# Minibinder design against BolA-like protein 3

The target was BolA-like protein 3 from Heterotrichida, possibly a single domain of it.

Target sequence: MALRIFRLVRSFSIELRVIEKIKKNLDDNAKIDVVDLSGGCGAMLQIKVSSDKFKGLTVVQQHRLVNKCIEGEDLHGFRLETSSLS

Starting binder: NEEEEEIIEVIKLLKKLAKKDPELLVRFFLRFEKAFKEQKADEEEDRLFFEIFKEVFLKAIKKKKKKNQ

Here is the predicted structure of the unmutated complex.
């Protein structure tokens, strides 16, 4: 049964789309890491974004920018972690 | 079919993003390799699918190396 493989491919698809949208809409140089917390189902993602565009912004403002970048994706749930580039 | 189309689209998107960020190729491959090891090819169908996916991914990497020459 290839069910586990398809979940992996779907998780990669979601990850790459999130990366594309953040690079396109926020910062092409952003460092982005997406982890599926739900074991490949895509029900809960951890999205970590580091960008120079976050300098001087509060965490709430940073999260608002990321939310705008990905609002077109059909995500069931996700958690954001944002930081300035180090 | 839908599964093959999704794999093709993932590979296309990965290639697009990797042009500016080659680290993505390494990240994607390592996660794929980890998933393959964890399954230990318990089912022949899953093992065959992994080998096909691996071959497509390696062709994408070789195409990039050839362009640099």
């Amino acid at each position: 049964m290839a069910l586990r493989i398809f979940r992996l491919v779907r998780s990669f698809s979601i990850e790459l789309r999130v990366i594309e949208k953040i690079k396109k809409n926020l910062d092409d140089n952003a460092k982005i890491d997406v982890v599926d917390l739900s074991g490949g189902c895509g029900a809960m993602l951890q999205i970590k974004v580091s960008s120079d565009k976050f300098k001087g912004l509060t965490v709430v403002q940073q999260h608002r920018l990321v939310n705008k970048c990905i609002e077109g994706e059909d995500l069931h749930g996700f958690r954001l972690e944002t930081s300035s580039l180090s | 079919n839908e599964e093959e189309e999704e794999i093709i689209e993932v590979i296309k998107l990965l290639k697009k993003l990797a042009k500016k960020d080659p680290e993505l190729l390494v990240r994607f491959f390592l996660r794929f390799e980890k998933a393959f090891k964890e399954q230990k090819a318990d089912e022949e169908e899953d093992r065959l699918f992994f080998e096909i996916f691996k071959e497509v991914f390696l062709k994408a990497i070789k195409k990039k190396k050839k362009k640099n020459q």

All structures and binding outcomes described here were computed, and none was measured.

Step 1. Swapping binder Glu45 to Tyr left the expected binding essentially unchanged. In the binder's third helix, the glutamate had only grazed target Met1 and Ala2, whereas the tyrosine rested against Ala2. So small a residue probably offered the ring little surface to bury. The starting design remained the template, the best design so far and the base for further swaps.

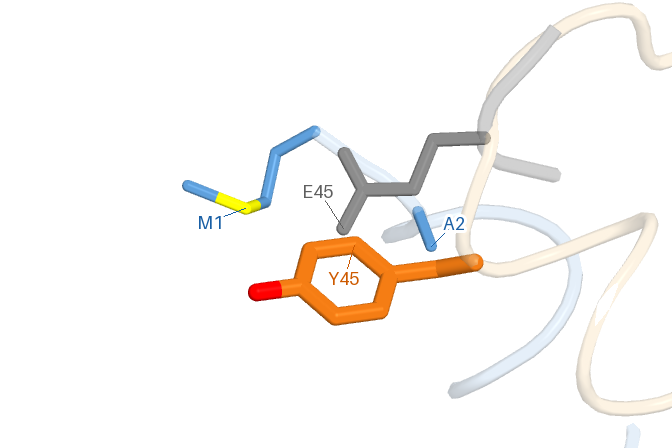
Binder Glu45 to Tyr near target Met1 and Ala2, with the old binder overlaid on the new pose, the old side chain gray, the new one orange and target residues blue. In every panel, a dashed line is a polar contact in that particular model; only those that persist from model to model count as bonds in the text.

Step 2. With Ile7 to Trp, Arg31 to Phe and Glu45 to Trp, the design was expected to be a far weaker binder. Binder Ile7 had lain against target Val9, while Arg31, in the second helix, had touched target Phe12 and formed a salt bridge with Glu15. The variant could not be placed reliably. Added bulk or the lost charge pair might have been responsible, but no swap was isolated.

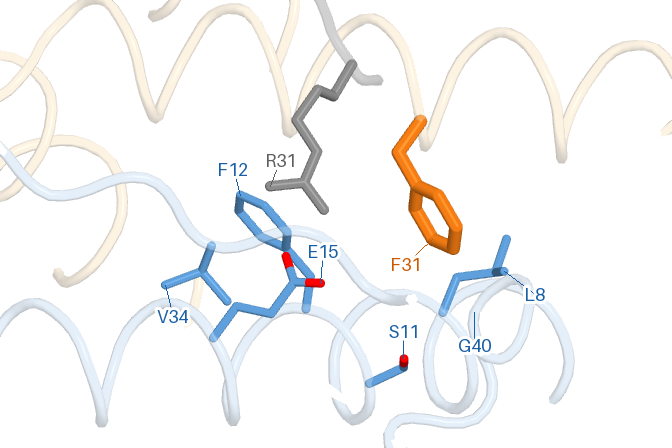
Binder Arg31 to Phe, with target residues including Phe12, Glu15 and Val34.

Step 3. Leu13 to Asp, alone, was also expected to make a much weaker binder. From the binder's first helix, the leucine had nestled against target Leu16, Arg17 and Glu20. No dependable complex emerged with aspartate. It likely removed useful nonpolar surface while bringing a negative charge close to target Glu20.

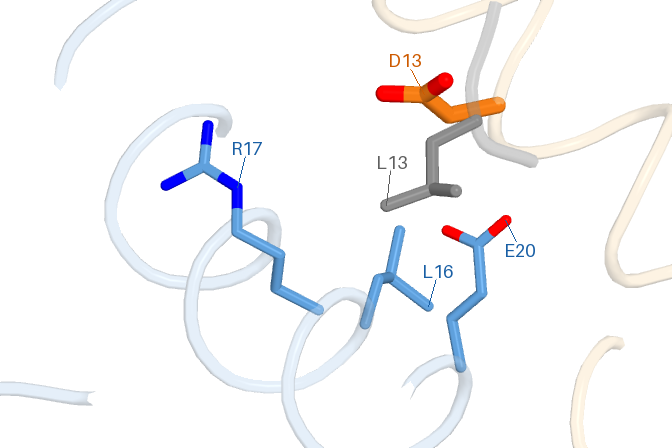
Binder Leu13 to Asp beside target Leu16, Arg17 and Glu20.

Step 4. Glu6 to Trp, Arg31 to Trp and Glu45 to Met together gave what was expected to be a far weaker binder. Its placement was uncertain, so the fate of binder position 6, previously against target Val9, was unknown. As in step 2, an aromatic ring replaced the arginine paired with target Glu15, which cast suspicion on that swap without proving it harmful.

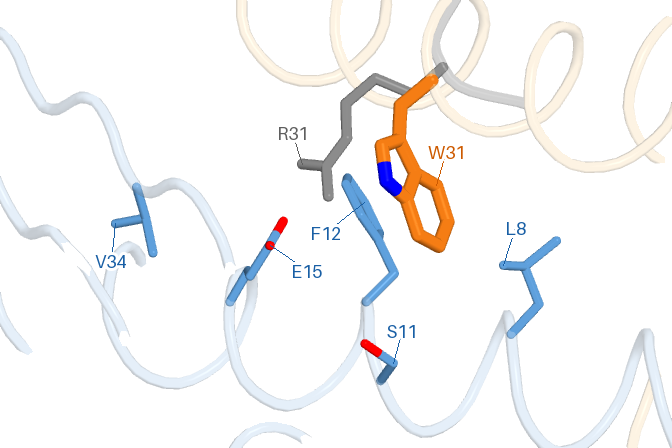
Binder Arg31 to Trp, with target Leu8, Ser11, Phe12, Glu15 and Val34.

Step 5. After Leu14 to Tyr, Arg27 to Gln and Phe50 to Trp, a weaker binder was expected. Binder Leu14 and Phe50 had met target Leu16 and Ile5 respectively, and binder Arg27 had hydrogen-bonded to the backbone of target Ile32. The larger rings may have crowded the interface, but without a trustworthy complex or separate swaps the cause stayed open.

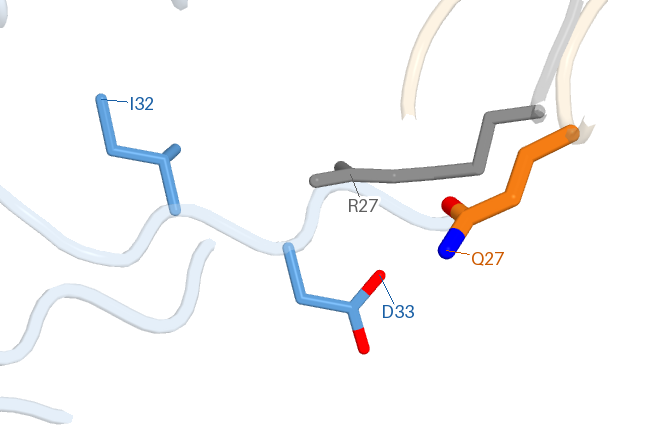
Binder Arg27 to Gln near target Ile32 and Asp33.

Step 6. The combination of Lys20 to Glu, Gln39 to Glu and Phe49 to Lys was expected to yield a weaker binder. In the template, Lys20 had paired with target Asp28, Gln39 had leaned on target Arg4, and Phe49 had met target Phe6. The variant had no reliable placement. Reversing a paired charge and putting lysine into an aromatic contact were both plausible costs, though neither was tested alone.

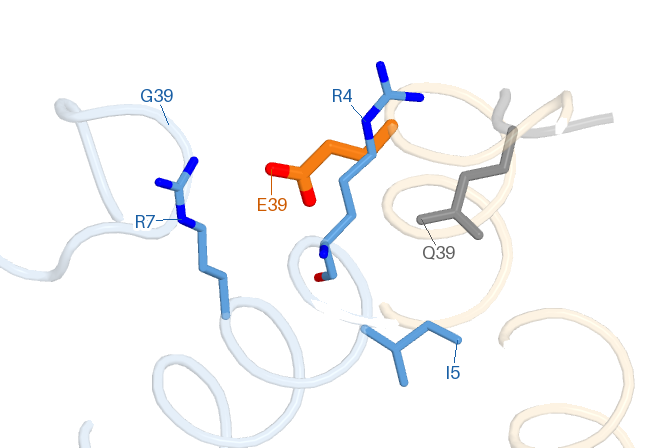
Binder Gln39 to Glu near target Arg4, Ile5 and Arg7, with the variant overlaid on the earlier design's pose.

Step 7. Phe50 to Leu was expected to make neither a stronger nor a weaker binder. Leucine kept the third helix in contact with target Ile5, and binder Phe28 picked up target Ile19. A smaller hydrophobic side chain apparently sufficed at position 50, but the template kept phenylalanine.

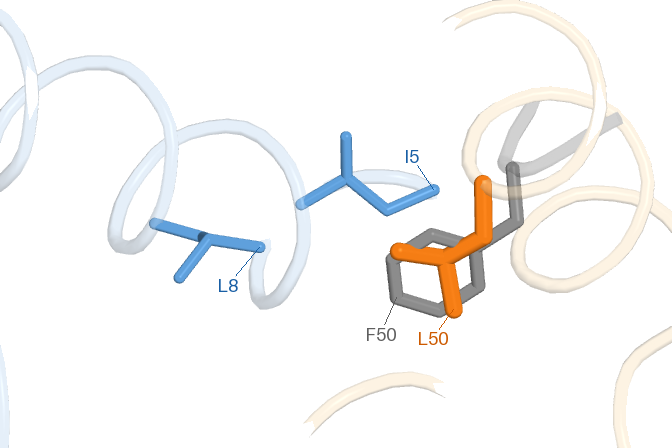
Binder Phe50 to Leu beside target Ile5 and Leu8.

Step 8. With Glu3 to Val, the design was expected to bind about as well as the template. Both side chains, near the start of the binder's first helix, sat against target Phe6. Making that contact more hydrophobic brought no evident benefit, and the swap was dropped.

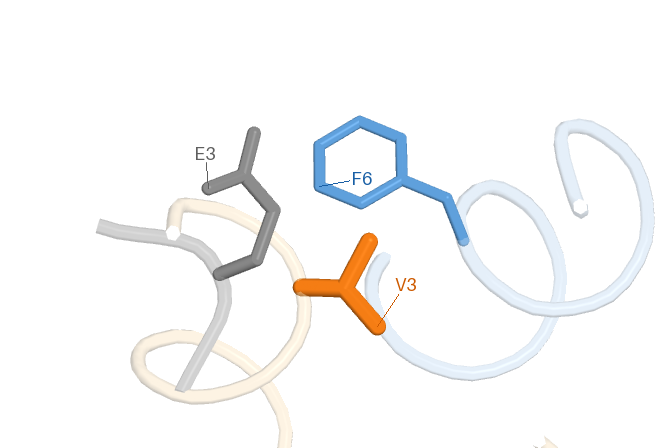
Binder Glu3 to Val beside target Phe6.

Step 9. Leu13 to Ile made little difference to expected binding. Isoleucine held on to target Leu16 and Arg17 but not Glu20, and binder Leu17 lost target Leu16 and Glu20. Meanwhile, binder Lys20, Phe28 and Phe32 gained packing against target Asp28, Ile19 and Val9 respectively. Set beside the aspartate of step 3, this suggested that hydrophobic character mattered more than exact shape. The template was unchanged.

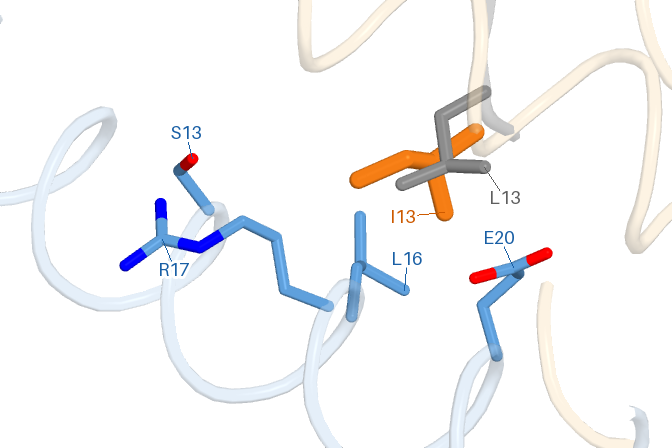
Binder Leu13 to Ile among target Ser13, Leu16, Arg17 and Glu20.

Step 10. Glu3 to Ala with Gln39 to Tyr was expected to produce a stronger binder. Binder position 3 shifted its contact from target Phe6 to Met1, while the tyrosine, in the second helix, lay against target Arg4 as glutamine had. A ring can offer arginine a broad surface, and alanine favors a helix, so either could have helped. Both swaps entered the template.

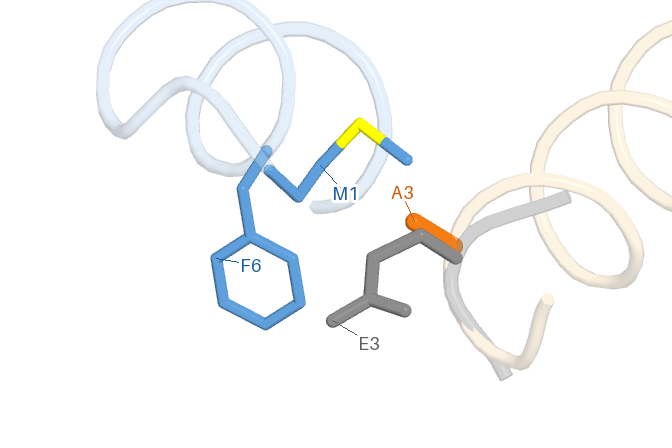
Binder Glu3 to Ala near target Met1 and Phe6.

Step 11. Swapping Ile7 to Thr gave a binder expected to be on a par with the new template. The smaller, more polar threonine only brushed target Val9. Binder Phe53 reached that valine and binder Arg27 paired with target Glu15, while binder Phe32 lost target Leu8 and binder Asp46 traded target Ile5 for Met1. These shifts may have cancelled out, and Ile7 stayed.

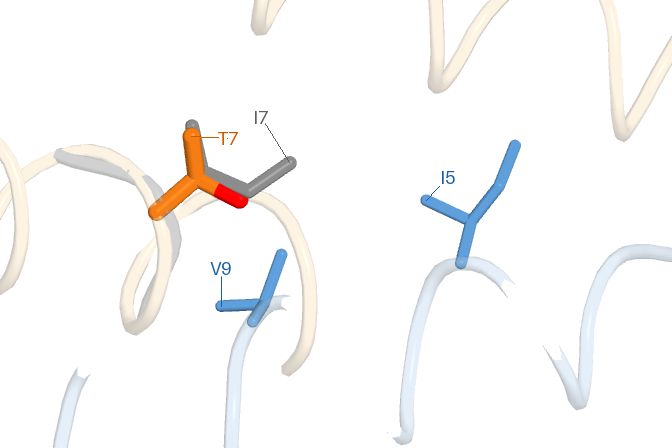
Binder Ile7 to Thr near target Ile5 and Val9.

Step 12. With Glu6 to Tyr as its only swap, the design was expected to be a stronger binder. Glutamate had skimmed target Phe6, Val9 and Arg10, whereas tyrosine settled against them, its ring probably covering this partly nonpolar patch better. Binder Glu9 also gained a hydrogen bond to target Ser13 and a salt bridge to target Arg17, and binder Val10 took over target Leu16 from binder Leu17. Tyr6 was carried forward.

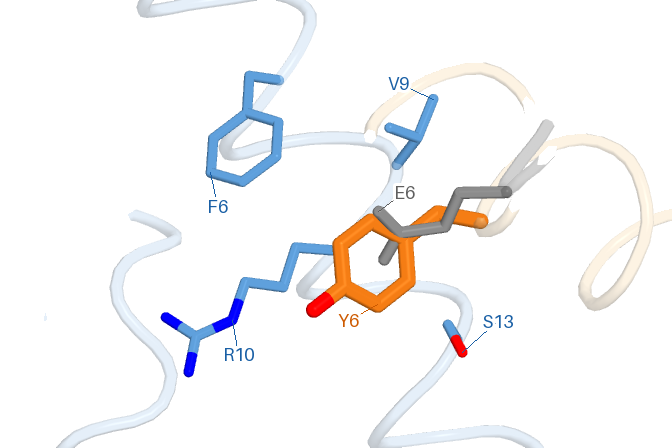
Binder Glu6 to Tyr beside target Phe6, Val9, Arg10 and Ser13.

Step 13. Val10 to Ala, Phe28 to Leu and Tyr39 to Glu were made together, and a stronger binder was expected. Binder position 10 kept target Ser13 but released Phe12 and Leu16, and position 28 kept target Ile19 but released Phe12, Glu15 and Leu16. The new glutamate formed a salt bridge and a backbone hydrogen bond with target Arg4. Elsewhere, binder Leu24 reached target Ile32 and binder Arg31 paired with target Asp33, although the first helix shed some packing. The smaller side chains may have let the second helix settle toward the target's strand, but no swap could be credited alone. Glu39 had also appeared in step 6, so it was evidently not harmful in every setting. All three swaps joined the template.

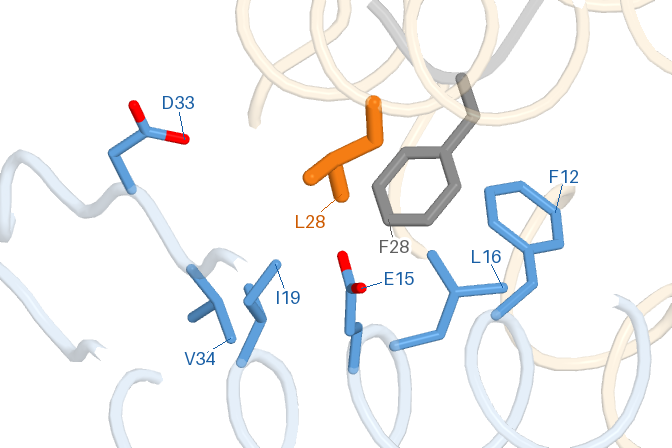
Binder Phe28 to Leu, with target residues including Phe12, Glu15, Leu16 and Ile19.

Step 14. Ala35 to Lys was expected to make a stronger binder. Alanine, in the second helix, had touched only target Leu8. Lysine preserved that contact and added salt bridges to target Glu15 and Asp36, so its hydrocarbon stem and charged tip seemed well suited to a nonpolar spot bordered by acids. Binder Phe32 and Phe50 gained target Ile5 and binder Phe36 gained target Leu8, while binder Glu2 and Tyr6 lost target Phe6. The template took up Lys35.

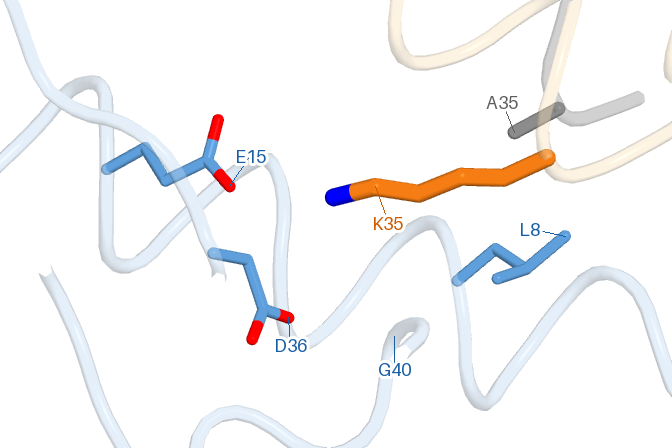
Binder Ala35 to Lys near target Leu8, Glu15 and Asp36.

Step 15. Leu14 to Phe with Leu58 to Arg was expected to give a weaker binder. Binder Leu14 had scarcely reached target Phe12 and Leu16, and the ring now pressed on Phe12. Despite some gains elsewhere, binder Phe49, Phe50 and Phe53 lost target Val9, Ile5 and Phe12 respectively. Binder position 58 made no lasting target contact with either side chain. Either swap might have disturbed the third helix, and neither was kept.

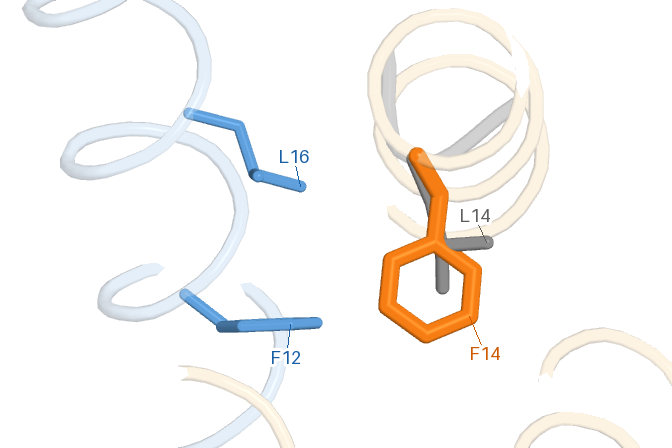
Binder Leu14 to Phe beside target Phe12 and Leu16.

Step 16. When Leu14 to Phe was paired with Lys67 to Ala, a weaker binder was again expected. The ring met target Phe12 and Leu16, binder Arg27 gained a hydrogen bond to the backbone of target Ile32, and binder position 67 had no persistent partner before or after. These contacts did not explain the decline. Phe14, shared with step 15, was the likelier cause but was never tried alone. The template stood.

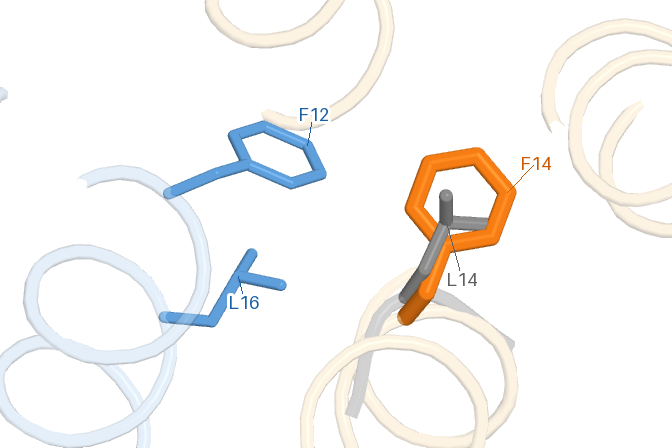
Binder Leu14 to Phe, shown with target Phe12 and Leu16.

The best design came from step 14 and was expected to be a far stronger binder than the start. It carried Glu3 to Ala, Glu6 to Tyr, Val10 to Ala, Phe28 to Leu, Ala35 to Lys and Gln39 to Glu, and its interface was predicted with confidence.

Final binder: NEAEEYIIEAIKLLKKLAKKDPELLVRLFLRFEKKFKEEKADEEEDRLFFEIFKEVFLKAIKKKKKKNQ

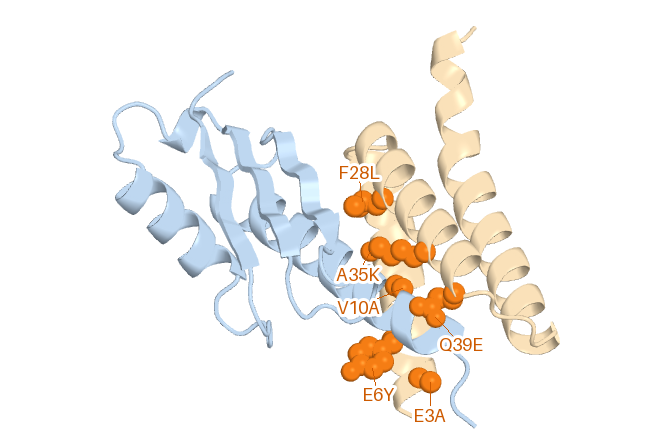
The whole final complex, with the target pale blue, the binder pale orange and side chains that differ from the start as orange spheres.

The predictions favored a hydrophobic face along the target's helix. Binder Phe32, Phe36, Phe49, Phe50 and Phe53 together covered target Ile5, Phe6, Leu8, Val9 and Phe12, while binder Leu13, Leu17, Leu24 and Leu28 covered target Leu16 and Ile19. Isoleucine was tolerated at binder position 13, as was leucine at 50. The clearest individual gains were tyrosine at 6, against target Arg10, and lysine at 35, reaching past target Leu8 to Glu15 and Asp36. Alanine at 3 and 10, leucine at 28 and glutamate at 39 were favored only within combinations.

Around that face, the predictions favored complementary charges, with binder Glu9, Asp21 and Glu39 opposite target Arg17, Lys23 and Arg7, and binder Lys20 and Arg31 opposite target Asp28 and Asp33. They argued most directly against aspartate at binder position 13. Less certainly, since other swaps came along, they disfavored aromatic rings at binder positions 14 and 31, glutamate at 20 and lysine at 49.